Shaping a minibinder against a YhcH/YjgK/YiaL family protein

A leucine on a surface loop is the landmark of this site, where the first and third helices of a 75-residue minibinder meet. The target is a YhcH/YjgK/YiaL family protein from Lactobacillaceae, possibly one domain of it. Every structure here is a model, and every verdict on binding is computed from the modelled interface rather than measured.

Target: MFLTNKNDSTAKFLATIPAFKPVFDLLNRDDLDNFPLGRFDLTNQIFGVAQEFDSLPDDNGRWESHQKNIDIQFVVSGTELIKSTHLDQLIVAEDALKKNDALYYGDFKGNYSRIILRPGDFAIFLPEDAHKPCLQVADSVKVKKIVVKVPYSLVF

Starting binder: MSALEKLERMMKSYYNSMKYVIEDEEDLKELEKFYERKAKELKKRKSDEELREEFSEFMKELRKKFGDYPSEAFQ

That leucine is target L56. Beside it runs a strand carrying target E52, F53 and D54. In each round, a script mutates the best binder so far, called the reference.

Round 1. Q: Binder S17 in helix 1 hydrogen-bonds to the backbone of target E52, while the tail residue Q75 grazes target Q51, E64, P133 and C134. Does S17T+Q75D damage the interface? A: Yes, predicted binding suffers badly, and the variant has no reliable placement. Threonine keeps the hydroxyl, but its methyl may crowd the strand. Aspartate could also be repelled by target E64.

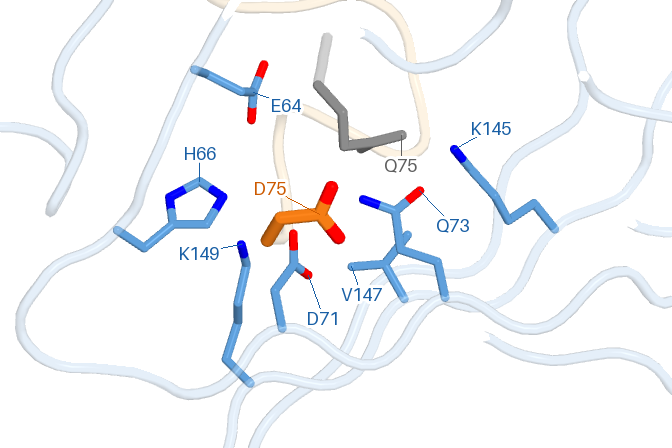
Q75D overlaid on the earlier pose near target E64, Q73 and K149, with the old side chain gray, the new one orange and target residues blue. Each close-up shows one of several predicted models, with close polar atoms joined by dashes; the discussion ignores those that don't recur across predictions.

Round 2. Q: Binder Y14 rests against target F53 and L56 and hydrogen-bonds to the D54 backbone. Binder S56 in helix 3 bonds to target N60. What is expected of Y14V+S56N? A: Binding is predicted to fall far below the reference, with no trustworthy pose. Valine probably cannot fill the ring's space, and asparagine may be too long for serine's bond.

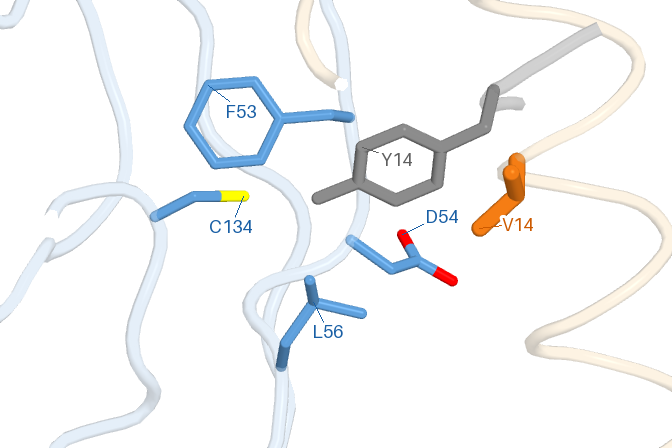
Y14V beside target F53, D54 and L56.

Round 3. Q: In helix 3, binder Y69 brushes target N100 and A73 has no lasting contact. Should Y69V+A73L be avoided? A: Yes, predicted binding drops, and the placement becomes uncertain. The sparse original contacts do not explain this, though leucine may need more room than alanine's spot offers.

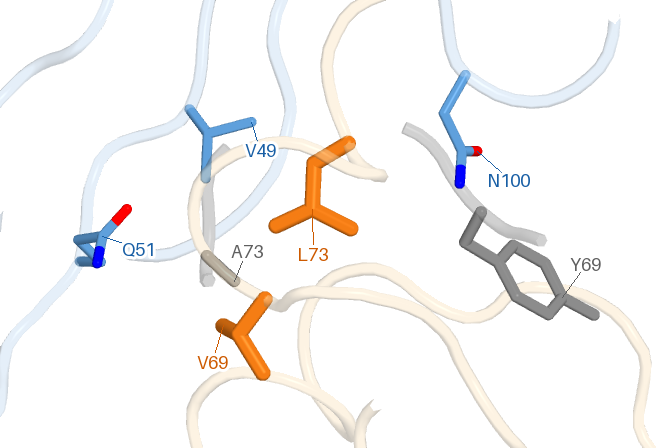
Y69V+A73L overlaid on the earlier pose near target V49, Q51 and N100.

Round 4. Q: The backbone of binder G67 hydrogen-bonds to target N100, which Y69 also skims. Does G67S+Y69N favour or disfavour binding? A: It is predicted to do neither, so the reference stays. S67 keeps the backbone bond, N69 remains marginal, and binder R9 gains contact with target D54. Neither original side chain seems essential.

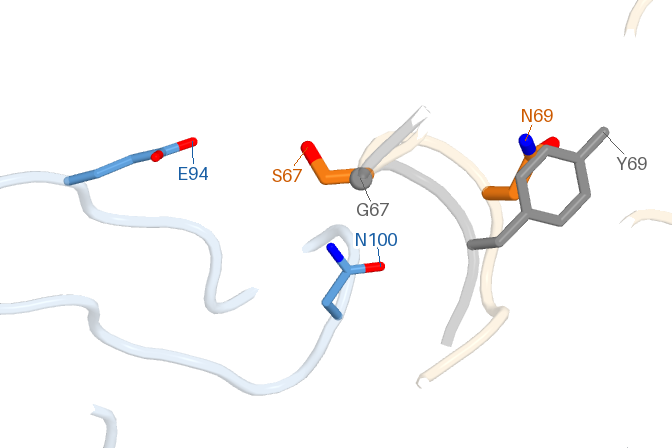
G67S+Y69N near target E94 and N100.

Round 5. Q: Binder R9 in helix 1 lightly meets target D54 and K142, and S17 bonds to the target's E52 backbone. Is R9H+S17Q worth synthesizing for tighter binding? A: No, it is predicted to bind far worse and finds no convincing pose. Glutamine, like threonine earlier, may be too bulky where the helix approaches the strand, although histidine could contribute.

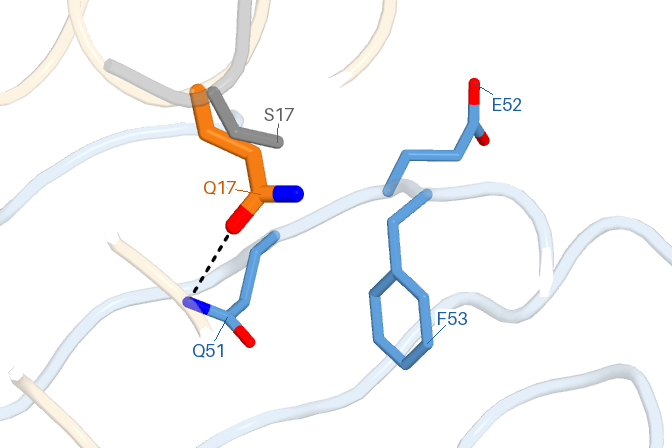
S17Q beside target Q51, E52 and F53.

Round 6. Q: Binder Y14 lies against target F53 and L56 and bonds to the D54 backbone, while Y20, farther along helix 1, leans on target L37. Does Y14F+Y20I harm the interface? A: No, predicted binding improves, and this becomes the reference. F14 loses the hydrogen bond but keeps both hydrophobic partners, and I20 touches target G38 as well as L37. The ring at 14 appears to matter more than its hydroxyl, though either mutation could supply the gain.

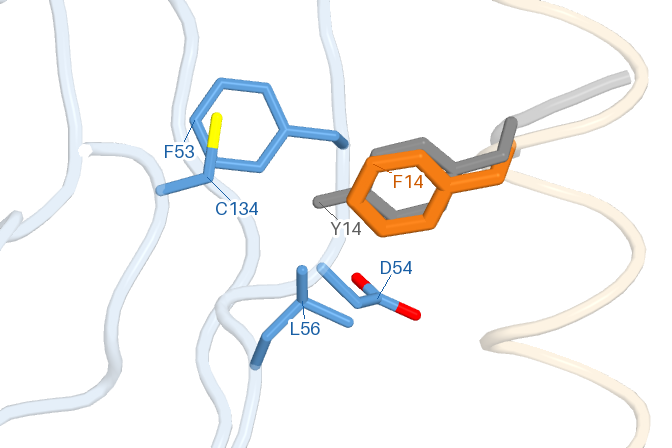
Y14F beside target F53, D54 and L56.

Round 7. Q: Binder S13 nestles against target F53 and D54, bonding to the latter's backbone. Binder D68 in helix 3 grazes target K99 and N100. How should S13Y+D68I compare with the reference? A: Predicted binding is severely impaired, with no dependable pose. Tyrosine probably overfills serine's space, and isoleucine removes a negative charge near the target lysine.

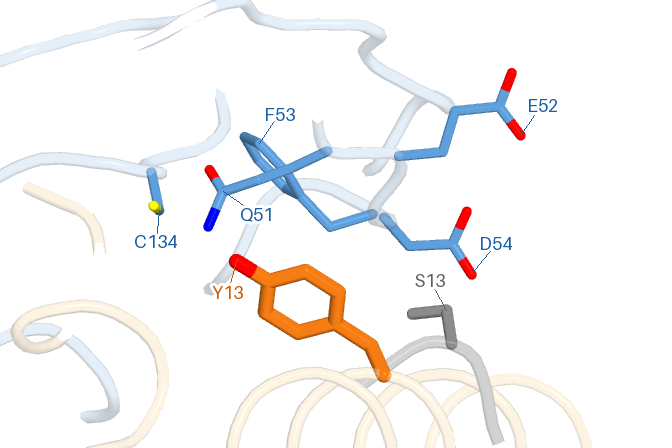
S13Y beside target E52, F53 and D54.

Round 8. Q: Binder M59 in helix 3 covers target L56, and F74 in the tail skims target V49, Q51, V147 and K149. Is M59I+F74L one to avoid? A: Yes, predicted binding drops sharply and the model cannot place it confidently. Both replacements are hydrophobic, so shape is the likelier problem: branched isoleucine may lack methionine's flexible reach, and leucine offers less surface than a ring.

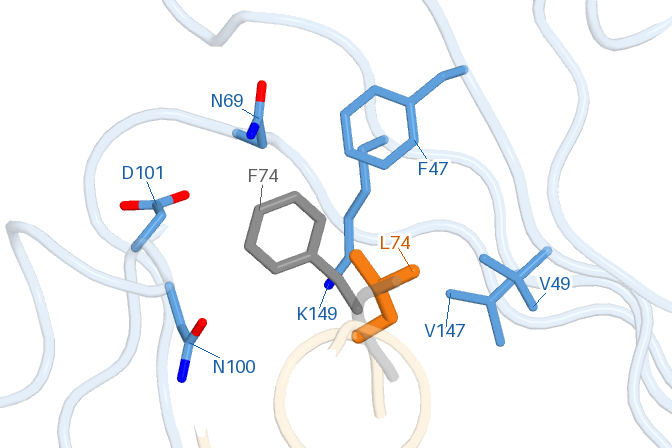
F74L near target F47, V49, V147 and K149.

Round 9. Q: Binder F14 contacts target F53 and L56. Binder R63 in helix 3 bonds to the target's N60 backbone and lies along target R62, despite their like charges. Which way does F14M+R63M push binding? A: It strongly disfavours predicted binding, leaving the pose unresolved. Methionine offers neither a flat ring at 14 nor a hydrogen-bond donor at 63, and either loss could outweigh the relief of charge repulsion.

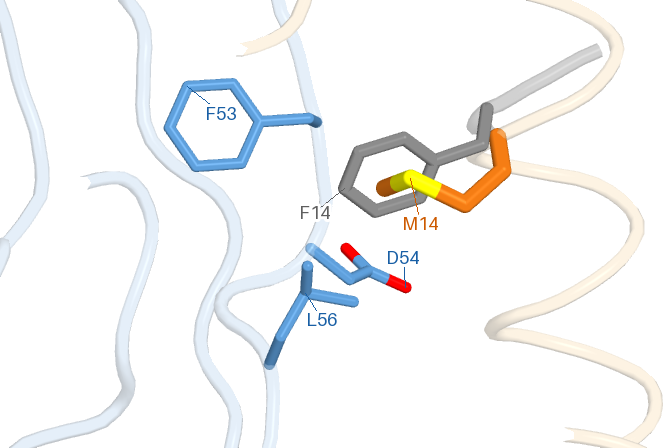
F14M beside target F53, D54 and L56.

Round 10. Q: In helix 1, binder M10 touches target D54, L56 and S140, while V21 only just reaches target V49. Is M10I+V21F worth making? A: Yes, it is predicted to bind far better and becomes the reference. I10 keeps D54 and S140 but gives up L56, and F21 spreads over target G38, V49 and Q51. The larger ring plausibly fills space that valine left empty, though the credit cannot be divided. Elsewhere, binder K6 forms a salt bridge with target D139, binder E72 pairs with target R39 and meets F47, and binder G67 loses its backbone bond.

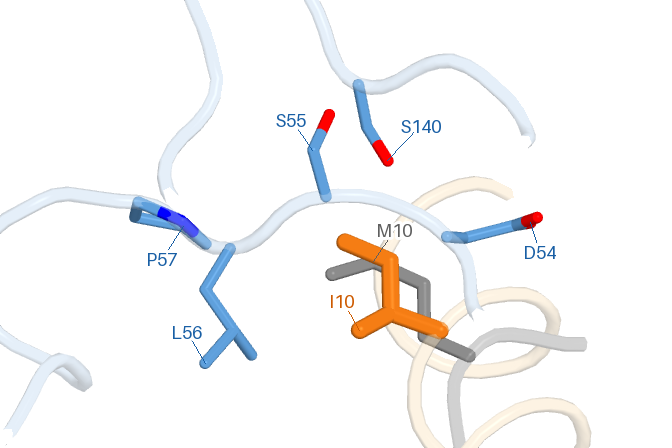
M10I near target D54, L56 and S140.

Round 11. Q: Binder I10 sits against target D54 and S140, and F55 in helix 3 against target L56 and N60. Does I10R+F55S damage the interface? A: Yes, modelled binding suffers heavily, and no credible pose emerges. Two hydrophobic side chains turn polar at once, which probably strips cover from target L56 and its surroundings.

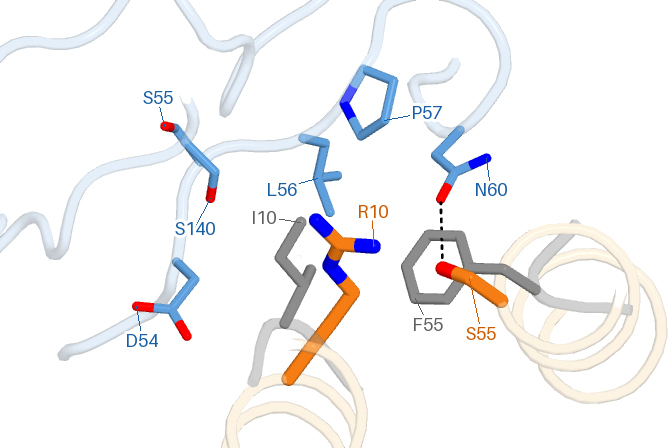
I10R+F55S near target D54, L56, N60 and S140.

Round 12. Q: In helix 3, binder S56 bonds to target N60, while E72 forms a salt bridge with target R39 and touches F47. What is the forecast for S56V+E72D? A: Binding is expected to be far weaker than the reference's, with an unreliable placement. Valine cannot make serine's hydrogen bond, and the shorter aspartate may fall short of the target arginine.

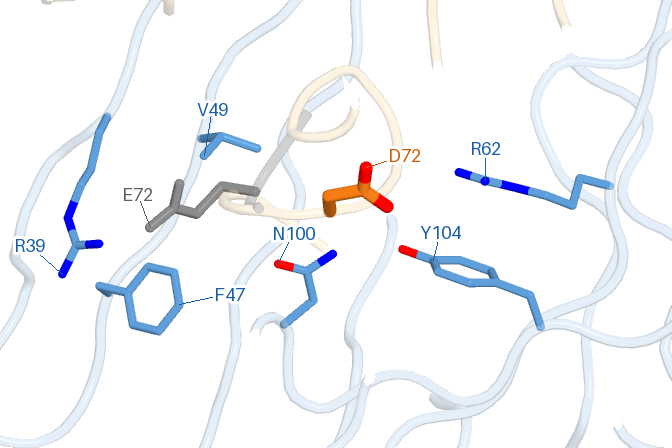
E72D overlaid on the earlier pose near target R39 and F47.

Round 13. Q: Binder R52 in helix 3 has no persistent partner, and F55 rests on target L56 and N60. Should R52M+F55Y be avoided? A: Yes, predicted binding falls steeply, without a settled pose. The added hydroxyl may be hard to accommodate in a close hydrophobic contact, though losing the arginine could matter indirectly.

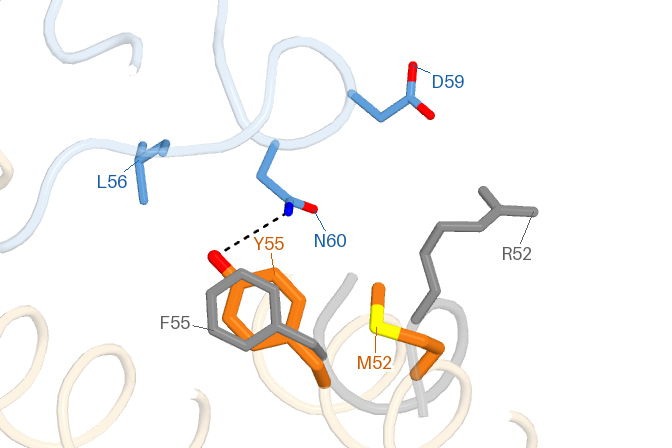
R52M+F55Y near target L56, D59 and N60.

Round 14. Q: Binder K65 and P70, both in helix 3, make no steady contact with the target. Does K65E+P70Y favour or disfavour binding? A: It favours predicted binding and becomes the reference. E65 still has no partner and Y70 merely brushes target R62, so direct contacts explain little. Replacing proline may let the helix settle differently. Binder R9 now touches target D54 and bonds to S140, and binder S71 bonds to target Y104. Meanwhile, binder F21 loses target Q51, and binder E72 loses target R39 and F47.

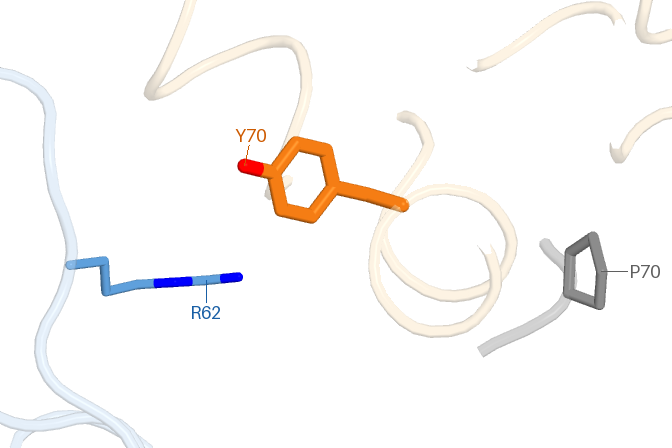
P70Y near target R62, with the old binder overlaid on the new pose.

Round 15. Q: Binder R63 bonds to the target's N60 backbone and flanks R62, while binder F74 now lies against target F53. Is R63H+F74H worth synthesizing? A: No, it is predicted to bind worse. H63 bonds to target R62 and E94 and touches Y104, but loses the N60 bond. H74 stays on target F53. The new bonds may not replace the old anchor, or the more polar ring at 74 may suit its partner less.

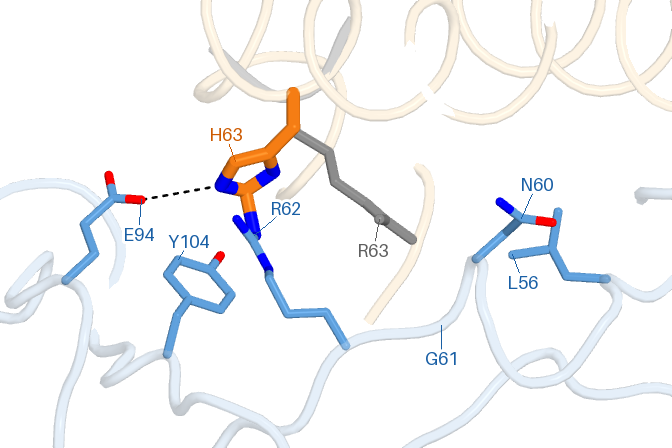
R63H near target N60, R62, E94 and Y104.

Round 16. Q: Binder I10 contacts target D54 and S140, and S13 contacts target F53 and D54, with a bond to the D54 backbone. Does I10A+S13A hurt the interface? A: Yes, predicted binding suffers greatly. Both alanines only graze the target, the serine's bond disappears, and binder R9 loses its hold on target D54 and S140. Removing bulk and a hydroxyl together probably loosens this stretch of helix 1.

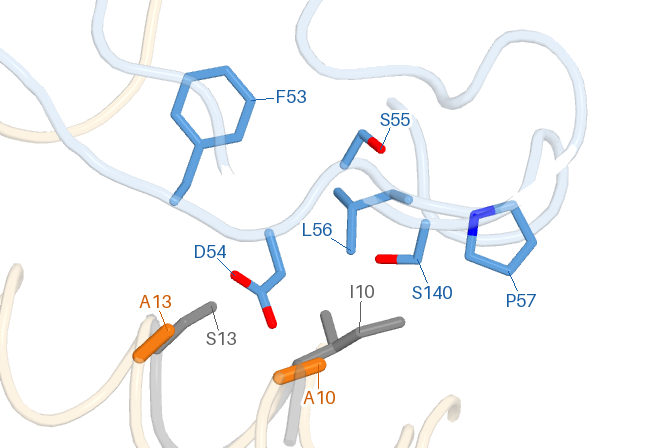
I10A+S13A near target F53, D54 and S140.

Round 17. Q: Binder L7 in helix 1 has no regular partner, while R9 forms a salt bridge with target D54 and hydrogen-bonds to S140. What is expected of L7Y+R9H? A: Predicted binding is comparable to the reference, which stays. Y7 skims target P57, and H9 keeps only a faint contact with target D54. The arginine's bonds seem dispensable, unless tyrosine compensates. This also casts suspicion on S17Q in round 5, although that background differed.

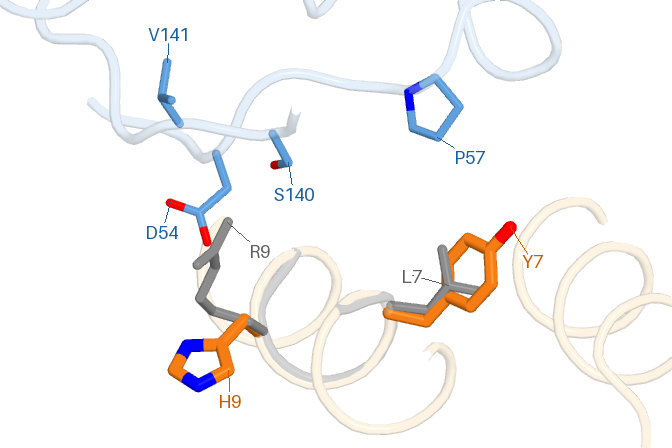
L7Y+R9H near target D54, P57 and S140.

Round 18. Q: Binder I10 meets target D54 and S140, and F55 covers target L56 and N60. Should I10L+F55E be avoided? A: Yes, predicted binding drops a long way. L10 only brushes target L56, P57 and N60, while E55 bonds to N60 but abandons L56. Binder R9 loses contacts, although binder S13, S17 and F21 gain some along the target's strands. Those additions probably cannot repay the lost hydrophobic fit.

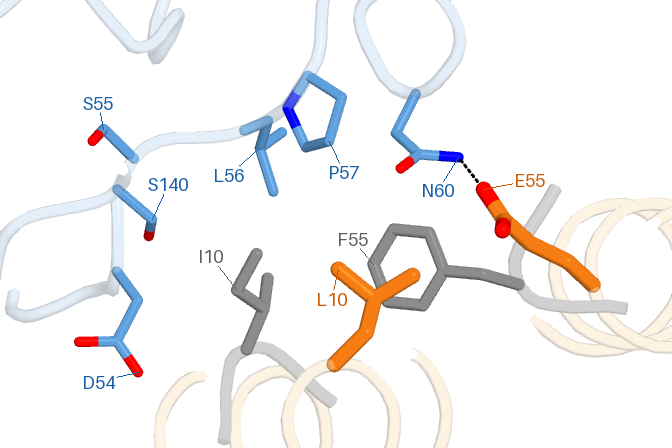
I10L+F55E near target D54, L56, N60 and S140.

Round 19. Q: Binder S56 bonds to target N60, and binder R63 to that residue's backbone. Does S56E+R63K help or hinder binding? A: It hinders predicted binding, and the pose shifts. E56 has no stable partner, and K63 only grazes target D59 and N60. Binder R9 again loses contacts, while S13, S17 and F21 gain some. Losing both bonds to target N60 probably lets helix 3 slip, and keeping the positive charge does not prevent it.

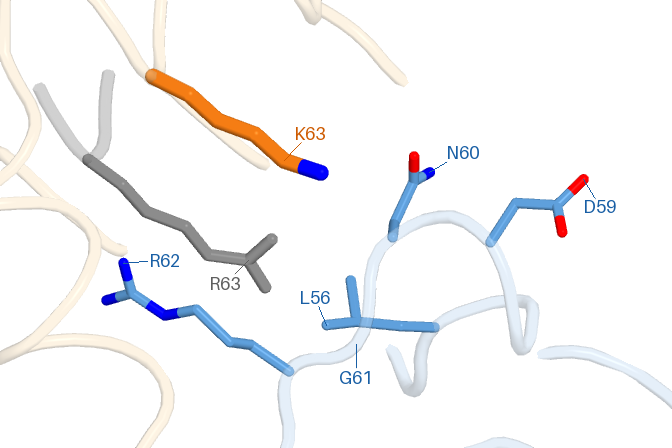
R63K near target D59, N60 and R62.

The best design is the one from round 14, carrying M10I+Y14F+Y20I+V21F+K65E+P70Y. It is predicted to bind far better than the start, and its modelled interface is confident.

Final binder: MSALEKLERIMKSFYNSMKIFIEDEEDLKELEKFYERKAKELKKRKSDEELREEFSEFMKELRKEFGDYYSEAFQ

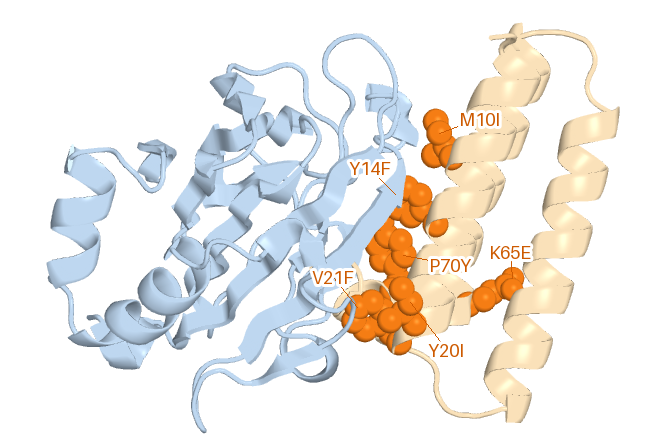
The final complex, with the target pale blue, the binder pale orange and side chains that differ from the start as orange spheres.

What does this target want? Mutations always came in pairs, so each positional preference is an inference. The predictions favour hydrophobic cover over target F53 and L56, supplied by binder F14, F55, M59 and F74. Along helix 1, they favour isoleucine at 10 against target D54 and S140, isoleucine at 20 against L37, and phenylalanine at 21 over G38 and V49.

They also favour precisely sized hydrogen-bond partners: binder S13 and S17 for the backbone of the target strand, and binder S56 and R63 for target N60. Binder positions 7, 9, 67 and 69 look more forgiving.

The models argue against enlarging those serines, removing the ring at 14, or putting polar groups at 55. Even similar-looking replacements, including threonine for serine and lysine for arginine, appear in variants predicted to bind worse, so shape and reach deserve as much attention as chemical class.